The binder covered a highly charged surface of elongation factor 1-beta from Candidatus Bathyarchaeota, made up of a lysine-rich helix, a largely acidic helix and their adjoining loops. All structures and outcomes described here were computational predictions of the interface, and none was measured in an experiment.

Target sequence: MGSVIIAYKIFPTDININFDDLKKKIEKSLPKSASIHGYGEEPIAYGLKALIAHIKFPENETGILDELEKELEGISEISQVQTIMVRRIIR

Starting antibody Fv: VH: QVQLVQSGAEVKKPGASVKVSCKASGYTFTSYLIHWVRQAPGQGLEWMGYIRPGTGFAKYNEKFKGKATMTSDTSASTAYMELSSLRSDDTAVYYCARSDEKRRYFDYWGQGTTVTVSS VL: DIVMTQSPSTLSASVGDRVTITCKASQSVYNDLAWYQQKPGKAPKLLISDASTLQSGVPSRFSGSGSGTEFTLTISSLQPDDFATYFCQQTFLPQTTFGQGTKLEIK

In silico complex, binder last:
Amino acid sequence: MGSVIIAYKIFPTDININFDDLKKKIEKSLPKSASIHGYGEEPIAYGLKALIAHIKFPENETGILDELEKELEGISEISQVQTIMVRRIIR
Amino acid sequence: QVQLVQSGAEVKKPGASVKVSCKASGYTFTSYLIHWVRQAPGQGLEWMGYIRPGTGFAKYNEKFKGKATMTSDTSASTAYMELSSLRSDDTAVYYCARSDEKRRYFDYWGQGTTVTVSS
Amino acid sequence: DIVMTQSPSTLSASVGDRVTITCKASQSVYNDLAWYQQKPGKAPKLLISDASTLQSGVPSRFSGSGSGTEFTLTISSLQPDDFATYFCQQTFLPQTTFGQGTKLEIK
């Protein structure tokens, strides 16, 4: 059974957003079968950062990607979400 | 003009099930979340979960998984909550309430549905 | 779960008094806090969102303040219509939780 890892680049609404608290909100918003694979940060300009979130979910679960995107879009501290990578993990 | 109208009071025996309805009007039904909140007699408010009417996705308070099932009918602008395997401690008033996606405070509430479970 | 603790549980006051009700969160909820008023036999009514934003149609004698873990609801001059139970709610996590309520009784 395969898994998918999606990497999202997440732009906060404000440079003062605490990334540790944003991570909590993301984690609590995930569909049940999705999980955090890892986090990163990417400088944008002049001290501004984006949060990189790698999220893992089962390849064969229908509708999970749509709900994940809707839950992320529903987070008020997020201004923009960009998909930067999709990888299949075969085991 | 926004209004949530719930179905009437129910009296049930232990082990039965009940389905409460919440009909929305005065706004675009699929643009808002519908939450369910329980209030046992003389007690406070307890969040049970929500449904996203457009997709049918429901998120549950862990306490109510297996007890509550939340659904919606977008053509009828109606949300439903079904409670199964009723027990006497399920006796409560059940409210539906609306929130937007980002700010999840409840700006409009249904009038409440009293469910009484007794032998 | 984020636990919301209100104090006092019951408050008796006279018309014209300044009344405060406190809500404490077990972890920071930033400004993601709402206040509700509930009268017997009725659904709750939203008074304040985002800790301090007064809702349309709510009398200006109501105000909210605080951030992080400690919040207050203030009624500057208590009126007979304000006899009710008041609830706070954190809306920071999708698993939203309410305080246990504060019953405000008129002396």

Residues are numbered sequentially along each chain, not by an antibody scheme. Binder residues are marked VH or VL, and unmarked residues belong to the target.

In the starting model, VH R52 formed salt bridges with E67 and E71 on the acidic helix, supported by VH Y50, VH T55 and VH F57. VH K102 hydrogen-bonded to the backbone at the end of that helix, while CDR-L1 and CDR-L3 lay across the lysine-rich helix. Each candidate was built on, and compared with, the best sequence so far, called the working design.

Candidate 1, VH R103G/VL F92A, was predicted to bind far worse. VL F92 had rested against D21 and K25, and VH R103 had only grazed S76. The candidate could not be placed reliably on the target. Lost aromatic packing was a plausible cause, although glycine may also have loosened CDR-H3.

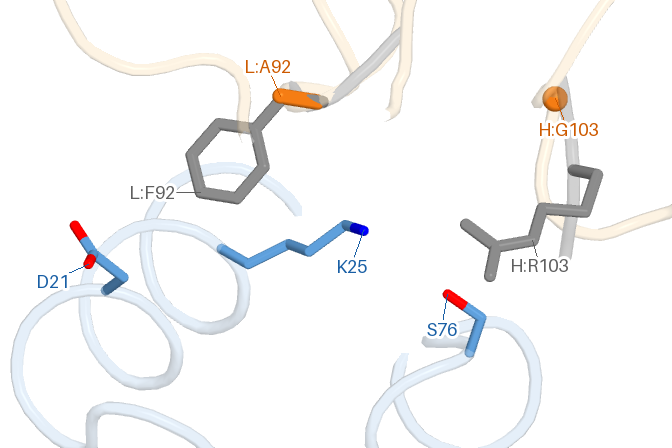
VH R103G/VL F92A is overlaid on the earlier pose near D21, K25 and S76, with old side chains gray, new ones orange and target residues blue. Here and below, any dashes link polar atoms that lie close in one sampled model; only those that persist from model to model count as bonds in the text.

With VH T55H/VL F92Q, candidate 2 was expected to bind much worse, and its position was uncertain. VH T55 had hydrogen-bonded to E67 and leaned on K70, where histidine may have been too bulky. Glutamine lacked the flat ring that VL F92 had presented to D21 and K25. Either replacement could have been responsible.

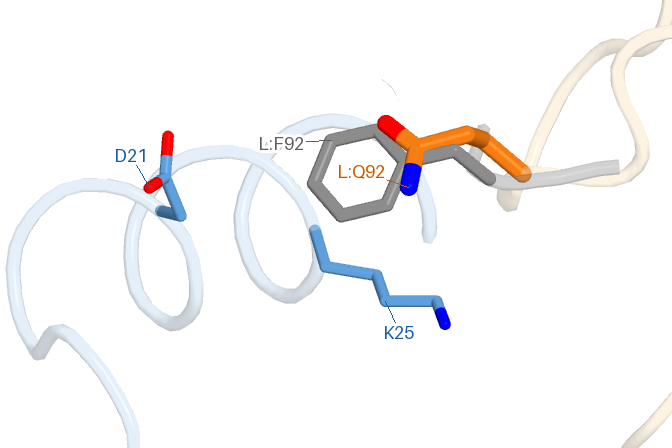
VL F92Q is overlaid on the earlier pose beside D21 and K25.

Candidate 3 carried VH R104K alone and was predicted to bind worse. The arginine had made marginal contact with E71, whereas the shorter lysine found no consistent partner. A new hydrogen bond from VH K59 to the S29 backbone apparently did not compensate. The starting sequence remained the working design.

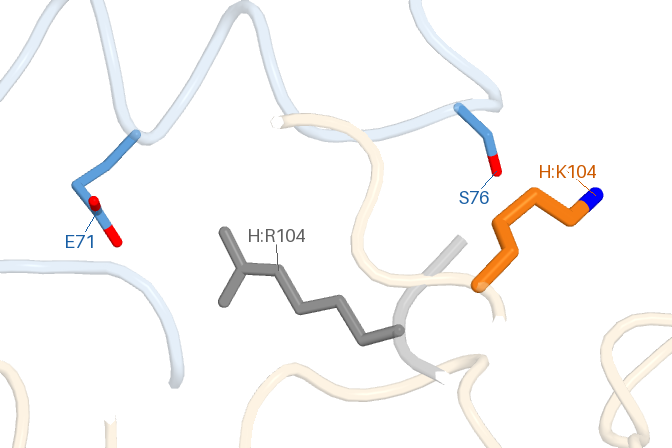
VH R104K is shown with E71 and S76.

VH G54S/VL Q95E, candidate 4, was predicted to bind better and became the working design. VH S54 brushed K70, where glycine had made no stable contact, and VL E95 touched K28 more lightly than glutamine had. A negative charge near the lysine-rich helix may have helped, but these faint contacts explained little. In the new model, VH F57 lay against G63, I64 and E67, VH R104 formed a salt bridge with E71, and VH K59 hydrogen-bonded to the backbone of K28 and L30.

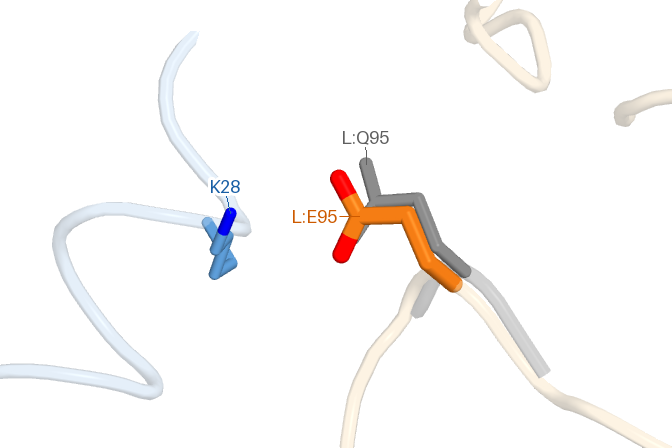
VL Q95E is shown beside K28.

Candidate 5 combined VH F57W/E101F, and its predicted binding was far worse. VH W57 packed against E67 and E71, giving up the contacts of phenylalanine with G63 and I64. VH E101 had skimmed K70 and G74, and its replacement reached only G74. The altered ring packing or the removal of an acid near K70 could have accounted for the decline.

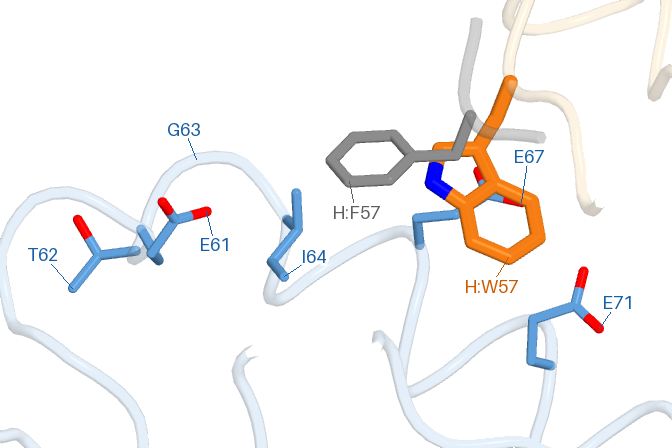
VH F57W is shown with E61, G63, I64, E67 and E71.

Candidate 6, VH F57T/R104V, was also expected to bind much worse and gave no dependable complex. Threonine was probably too small to span G63, I64 and E67 as VH F57 had, and valine could not reproduce the salt bridge from VH R104 to E71.

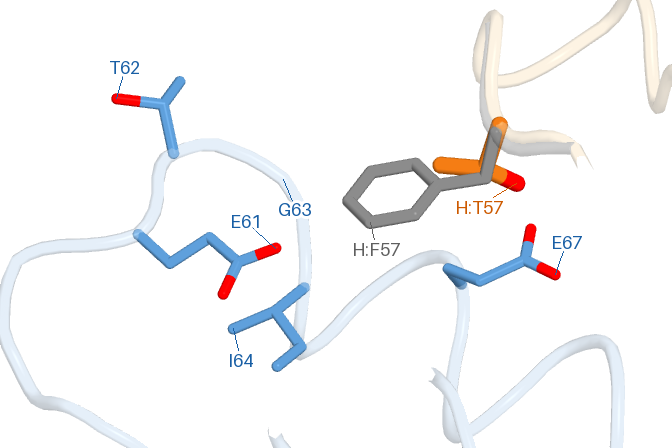
VH F57T is superimposed on the earlier pose near G63, I64 and E67.

For candidate 7, VH K59G/VL D32G, the prediction was far worse binding, with no trustworthy placement. VL D32 had been close to the like-charged E77, so removing it might have relieved some repulsion. Any such benefit seemed outweighed by losing the bonds from VH K59 to the K28 and L30 backbone, or by the flexibility of two added glycines.

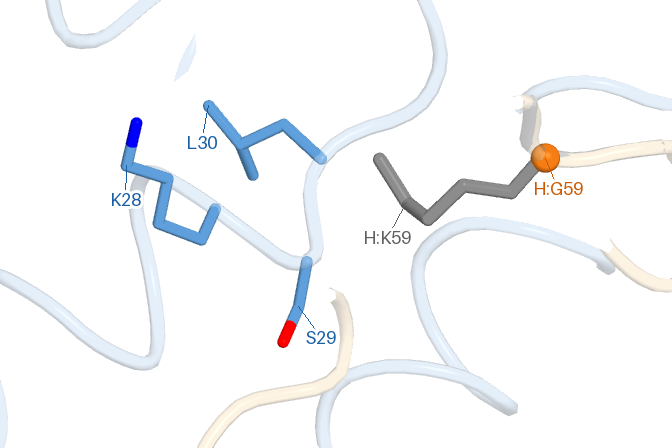
VH K59G is overlaid on the earlier pose with K28, S29 and L30.

VH R52Y/VL L93Q left candidate 8 predicted to bind far worse. VH R52 had lain along E67 and K70 while pairing with the charges of E67 and E71, which neutral tyrosine could not do. VL L93 had packed against K24 and K25, whose long aliphatic stems presumably suited leucine better than glutamine. The new geometry was too uncertain to interpret.

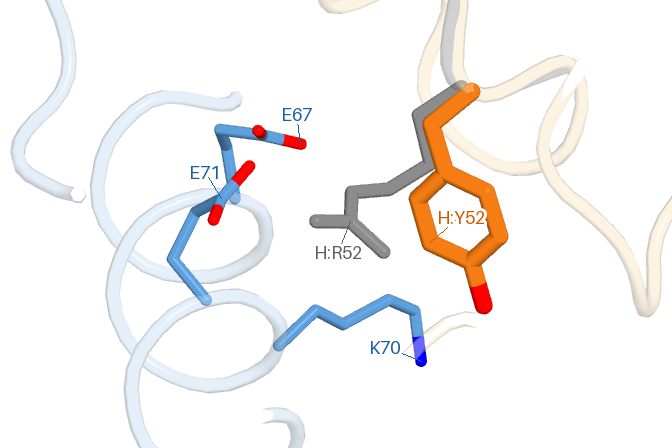
VH R52Y is set on the earlier pose among E67, K70 and E71.

Candidate 9 made the single replacement VH K102D and was predicted to bind much worse, without a well-defined binding mode. The lysine had hydrogen-bonded to the backbone of E73, I75 and I78 and rested on G74 and S76. Exposed carbonyls at the C-terminal end of a helix suit a positively charged donor, so aspartate probably both lost those bonds and introduced repulsion.

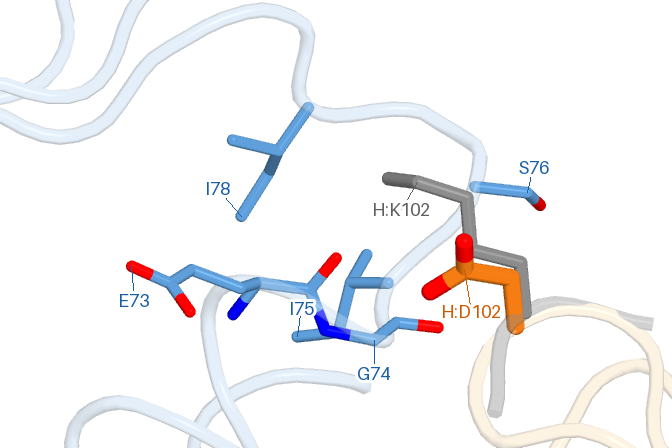
VH K102D is overlaid on the earlier pose near E73, G74, I75, S76 and I78.

In candidate 10, VH R52F/VL Y30K, modelled binding was far worse and the complex was unreliable. Phenylalanine, like tyrosine before it, removed the charge that VH R52 had offered E67 and E71. VL Y30 had both packed against and hydrogen-bonded to D21, and any attraction between lysine and that acid did not rescue the pair.

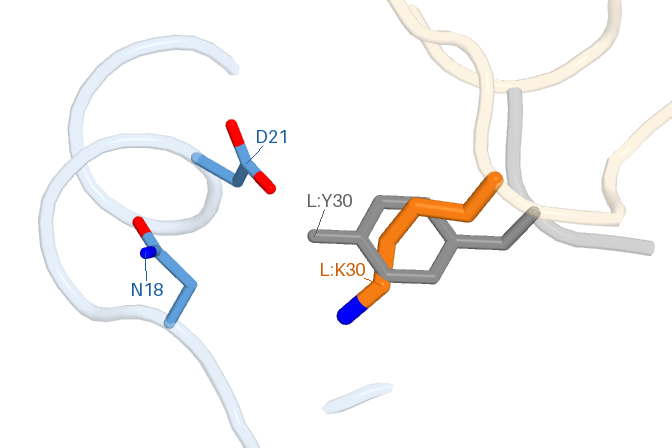
VL Y30K is shown with N18 and D21.

Candidate 11, VH K102S/Y105F, was expected to bind far worse and could not be positioned with confidence. VH Y105 had made no persistent target contact, so the likelier cause was that serine was too short to reach the backbone of E73, I75 and I78. An effect of VH Y105F on loop shape was not excluded.

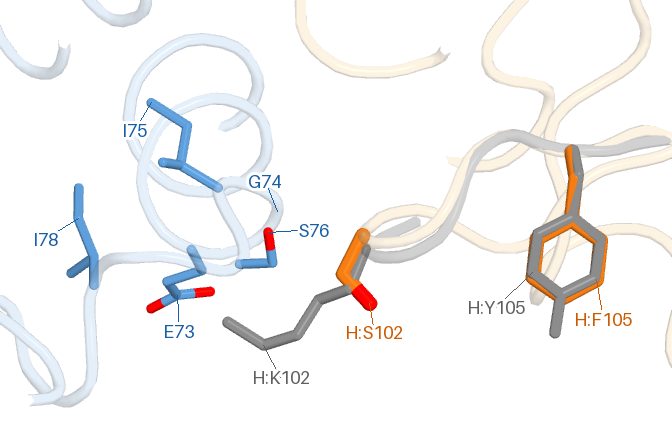
VH K102S/Y105F is superimposed on the earlier pose near E73, G74, I75, S76 and I78.

With VH K59E/VL F92Q, candidate 12 was predicted to bind much worse, and its orientation was unresolved. Glutamate could not donate the hydrogen bonds that VH K59 had made to the backbone of K28 and L30. Glutamine again removed the ring lying on D21 and K25, so the two effects could not be separated.

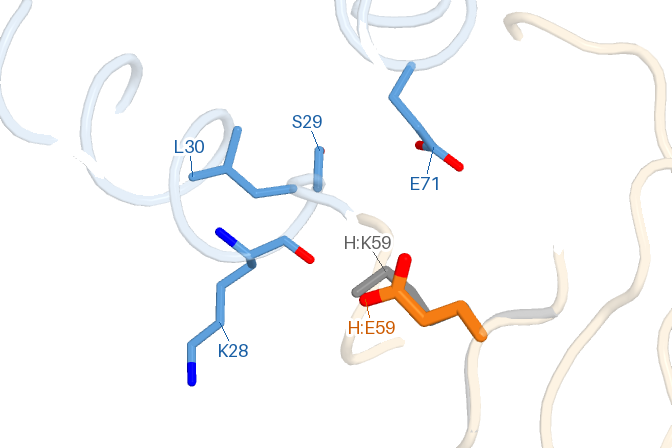
VH K59E is set on the earlier pose with K28, S29, L30 and E71.

Candidate 13, VL F92W, was predicted to bind better and succeeded candidate 4 as the working design. Tryptophan kept the packing on D21 and K25 and the hydrogen bond from its own backbone to K25, and it also reached E77. The broader ring probably helped by covering more of this patch. Elsewhere, VH K102 exchanged its packing on S76 for a main-chain hydrogen bond to that residue, and VH T55 no longer leaned on K70.

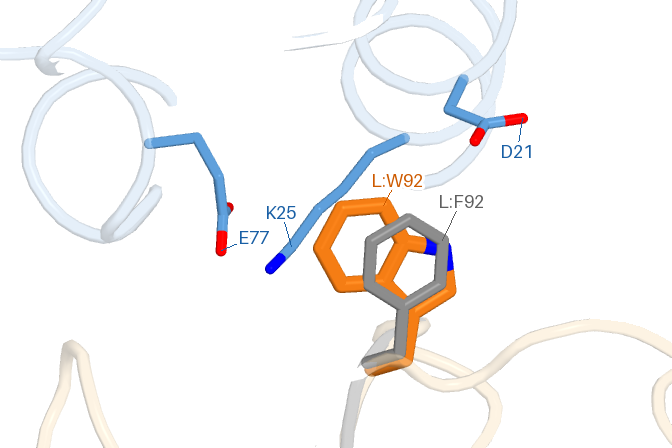
VL F92W is shown with D21, K25 and E77.

VH R103L/VL Y30F gave candidate 14 far worse predicted binding and no credible placement. Phenylalanine retained the ring of VL Y30 but lacked the hydroxyl for bonding to D21. VH R103 had only brushed S76, yet leucine removed a positive charge near the acidic helix, which may also have mattered.

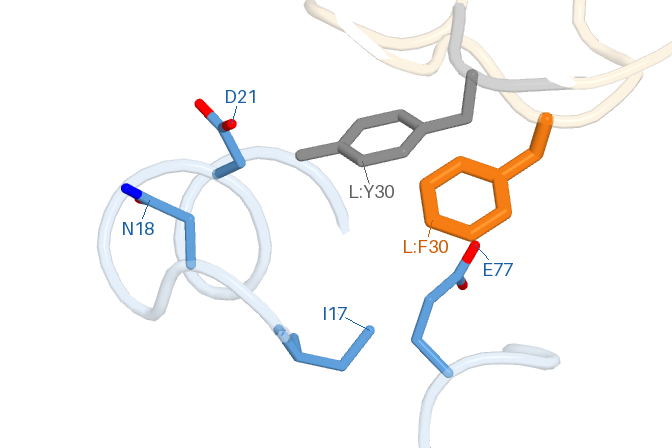
VL Y30F is shown with I17, N18, D21 and E77.

Candidate 15 carried VH F57W/R104K, was predicted to bind better, and became the working design. VH W57 kept the contacts with G63, I64 and E67 and extended to P31 and E61. VH K104 only grazed S76, but VH R103 took over the salt bridge to E71, and VL D32 gained one with K25. An unfavorable approach of VH K65 to K32 disappeared, as did packing of VH R52 on E71 and VH T55 on D66. Both replacements had appeared in poorer candidates, VH R104K alone and VH F57W with VH E101F. Their value therefore seemed to depend on the surrounding sequence, and neither could take sole credit.

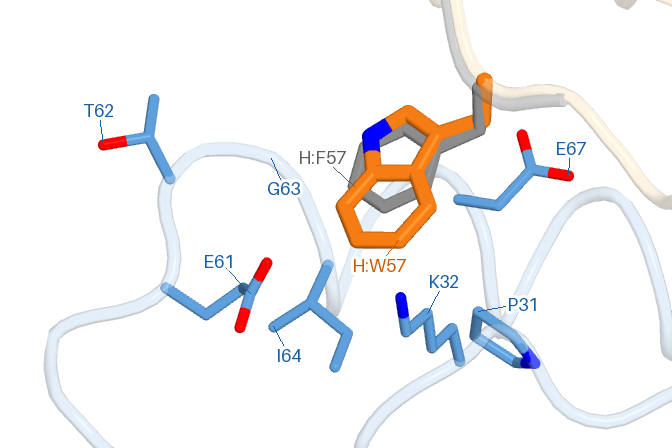
VH F57W is shown with P31, E61, G63, I64 and E67.

For candidate 16, VH K104G/VL Y30K, computed binding was far worse. VL K30 formed a salt bridge with D21 in place of the tyrosine's hydrogen bond and packing, and VH G104 lost the light contact with S76. VH K59 let go of S29 and the L30 backbone, and VL W92 left E77, although VH T55 gained packing on D66 and VL L93 on K28. The new charge pair apparently could not offset a missing ring, a more flexible CDR-H3, or both.

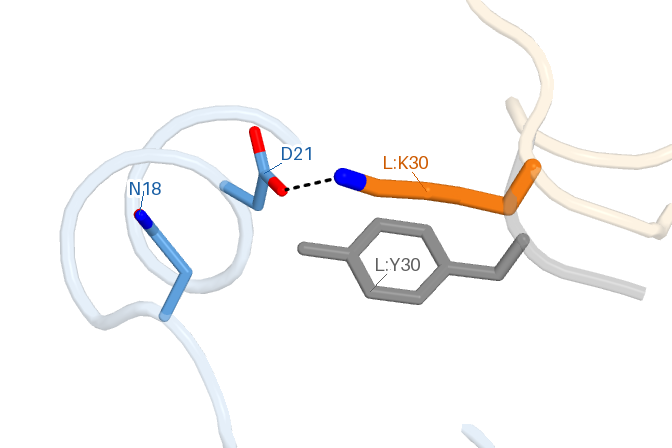
VL Y30K is shown beside N18 and D21.

Candidate 17, VL W92F/E95D, was predicted to bind worse. VL D95 formed a salt bridge with K28, against which glutamate had simply packed. However, VL F92 fell short of E77, and the salt bridge between VL D32 and K25 was lost. This agreed with the earlier advantage of tryptophan, though the contribution of aspartate was not isolated.

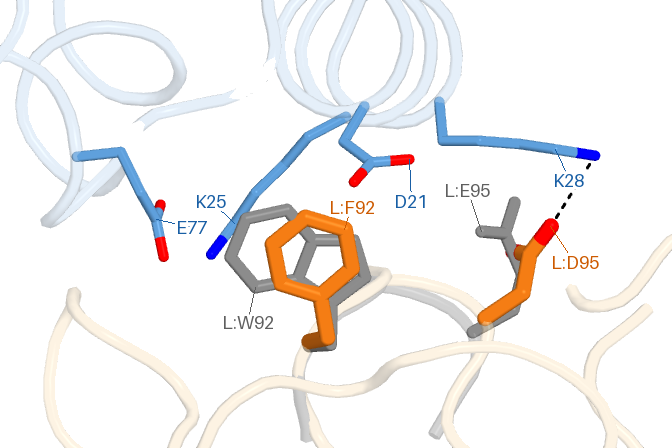
VL W92F/E95D is shown with D21, K25, K28 and E77.

With VH W57F/K102S, candidate 18 was expected to bind much worse and yielded no reliable arrangement. VH W57 had covered the patch around P31 and I64, while VH K102 had bonded to the E73 backbone and rested on G74. Since VH F57 had been tolerated in earlier working designs, losing the lysine was probably the greater cost.

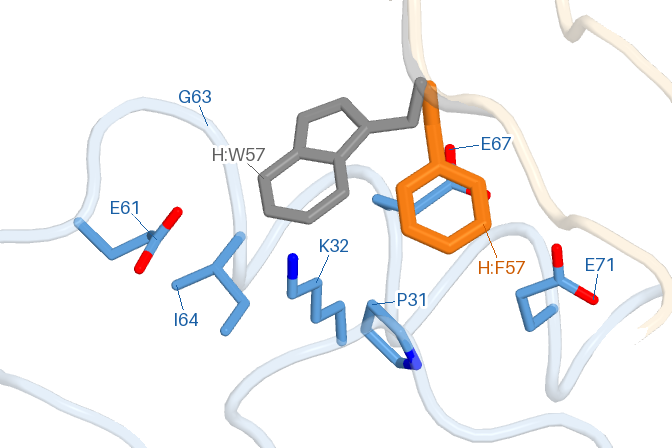
VH W57F is overlaid on the earlier pose near P31, E61, G63, I64 and E67.

Candidate 15 was the best design overall and was predicted to bind far better than the starting Fv, with a confidently modelled interface. It carried VH G54S/F57W/R104K and VL F92W/Q95E.

Final sequence: VH: QVQLVQSGAEVKKPGASVKVSCKASGYTFTSYLIHWVRQAPGQGLEWMGYIRPSTGWAKYNEKFKGKATMTSDTSASTAYMELSSLRSDDTAVYYCARSDEKRKYFDYWGQGTTVTVSS VL: DIVMTQSPSTLSASVGDRVTITCKASQSVYNDLAWYQQKPGKAPKLLISDASTLQSGVPSRFSGSGSGTEFTLTISSLQPDDFATYFCQQTWLPETTFGQGTKLEIK

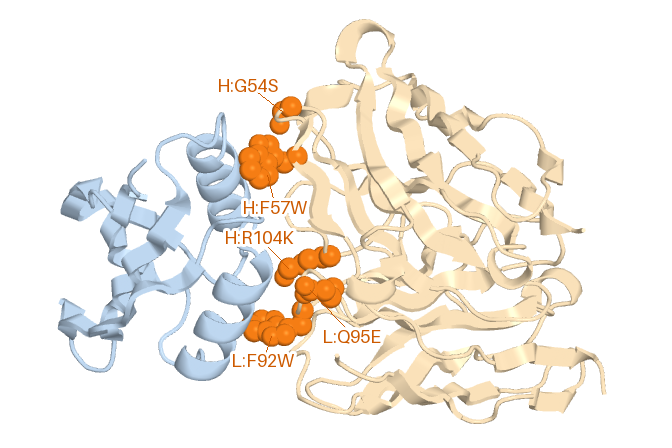
The whole final complex is shown with the target pale blue, the binder pale orange and side chains that differ from the start as orange spheres.

Taken together, the predictions favored positive charges and hydrogen-bond donors along the acidic helix. VH R52 and VH R103 supplied the salt bridges to the E67 and E71 patch, backed by the hydroxyls of VH Y50 and VH T55. Lysines suited the exposed backbone at the helix ends, with VH K102 at E73 and VH K59 at K28 and L30. Broad aromatic rings were preferred at VL W92, across D21, K25 and E77, and, in combination with VH K104, at VH W57, over P31 and the stretch from E61 to E67. Along the lysine-rich helix, the favored design kept the ring and hydroxyl of VL Y30 at D21, nonpolar packing from VL L93 and VL P94, and the acids VL D32 and VL E95 near K25 and K28.

The predictions argued against short or acidic substitutes for VH K102 and VH K59, neutral rings in place of VH R52, nonaromatic residues at VL 92, and replacement of VL Y30, although most of this evidence came from paired replacements. They also disfavored candidates that gained a salt bridge while giving up aromatic packing, even on so charged a surface.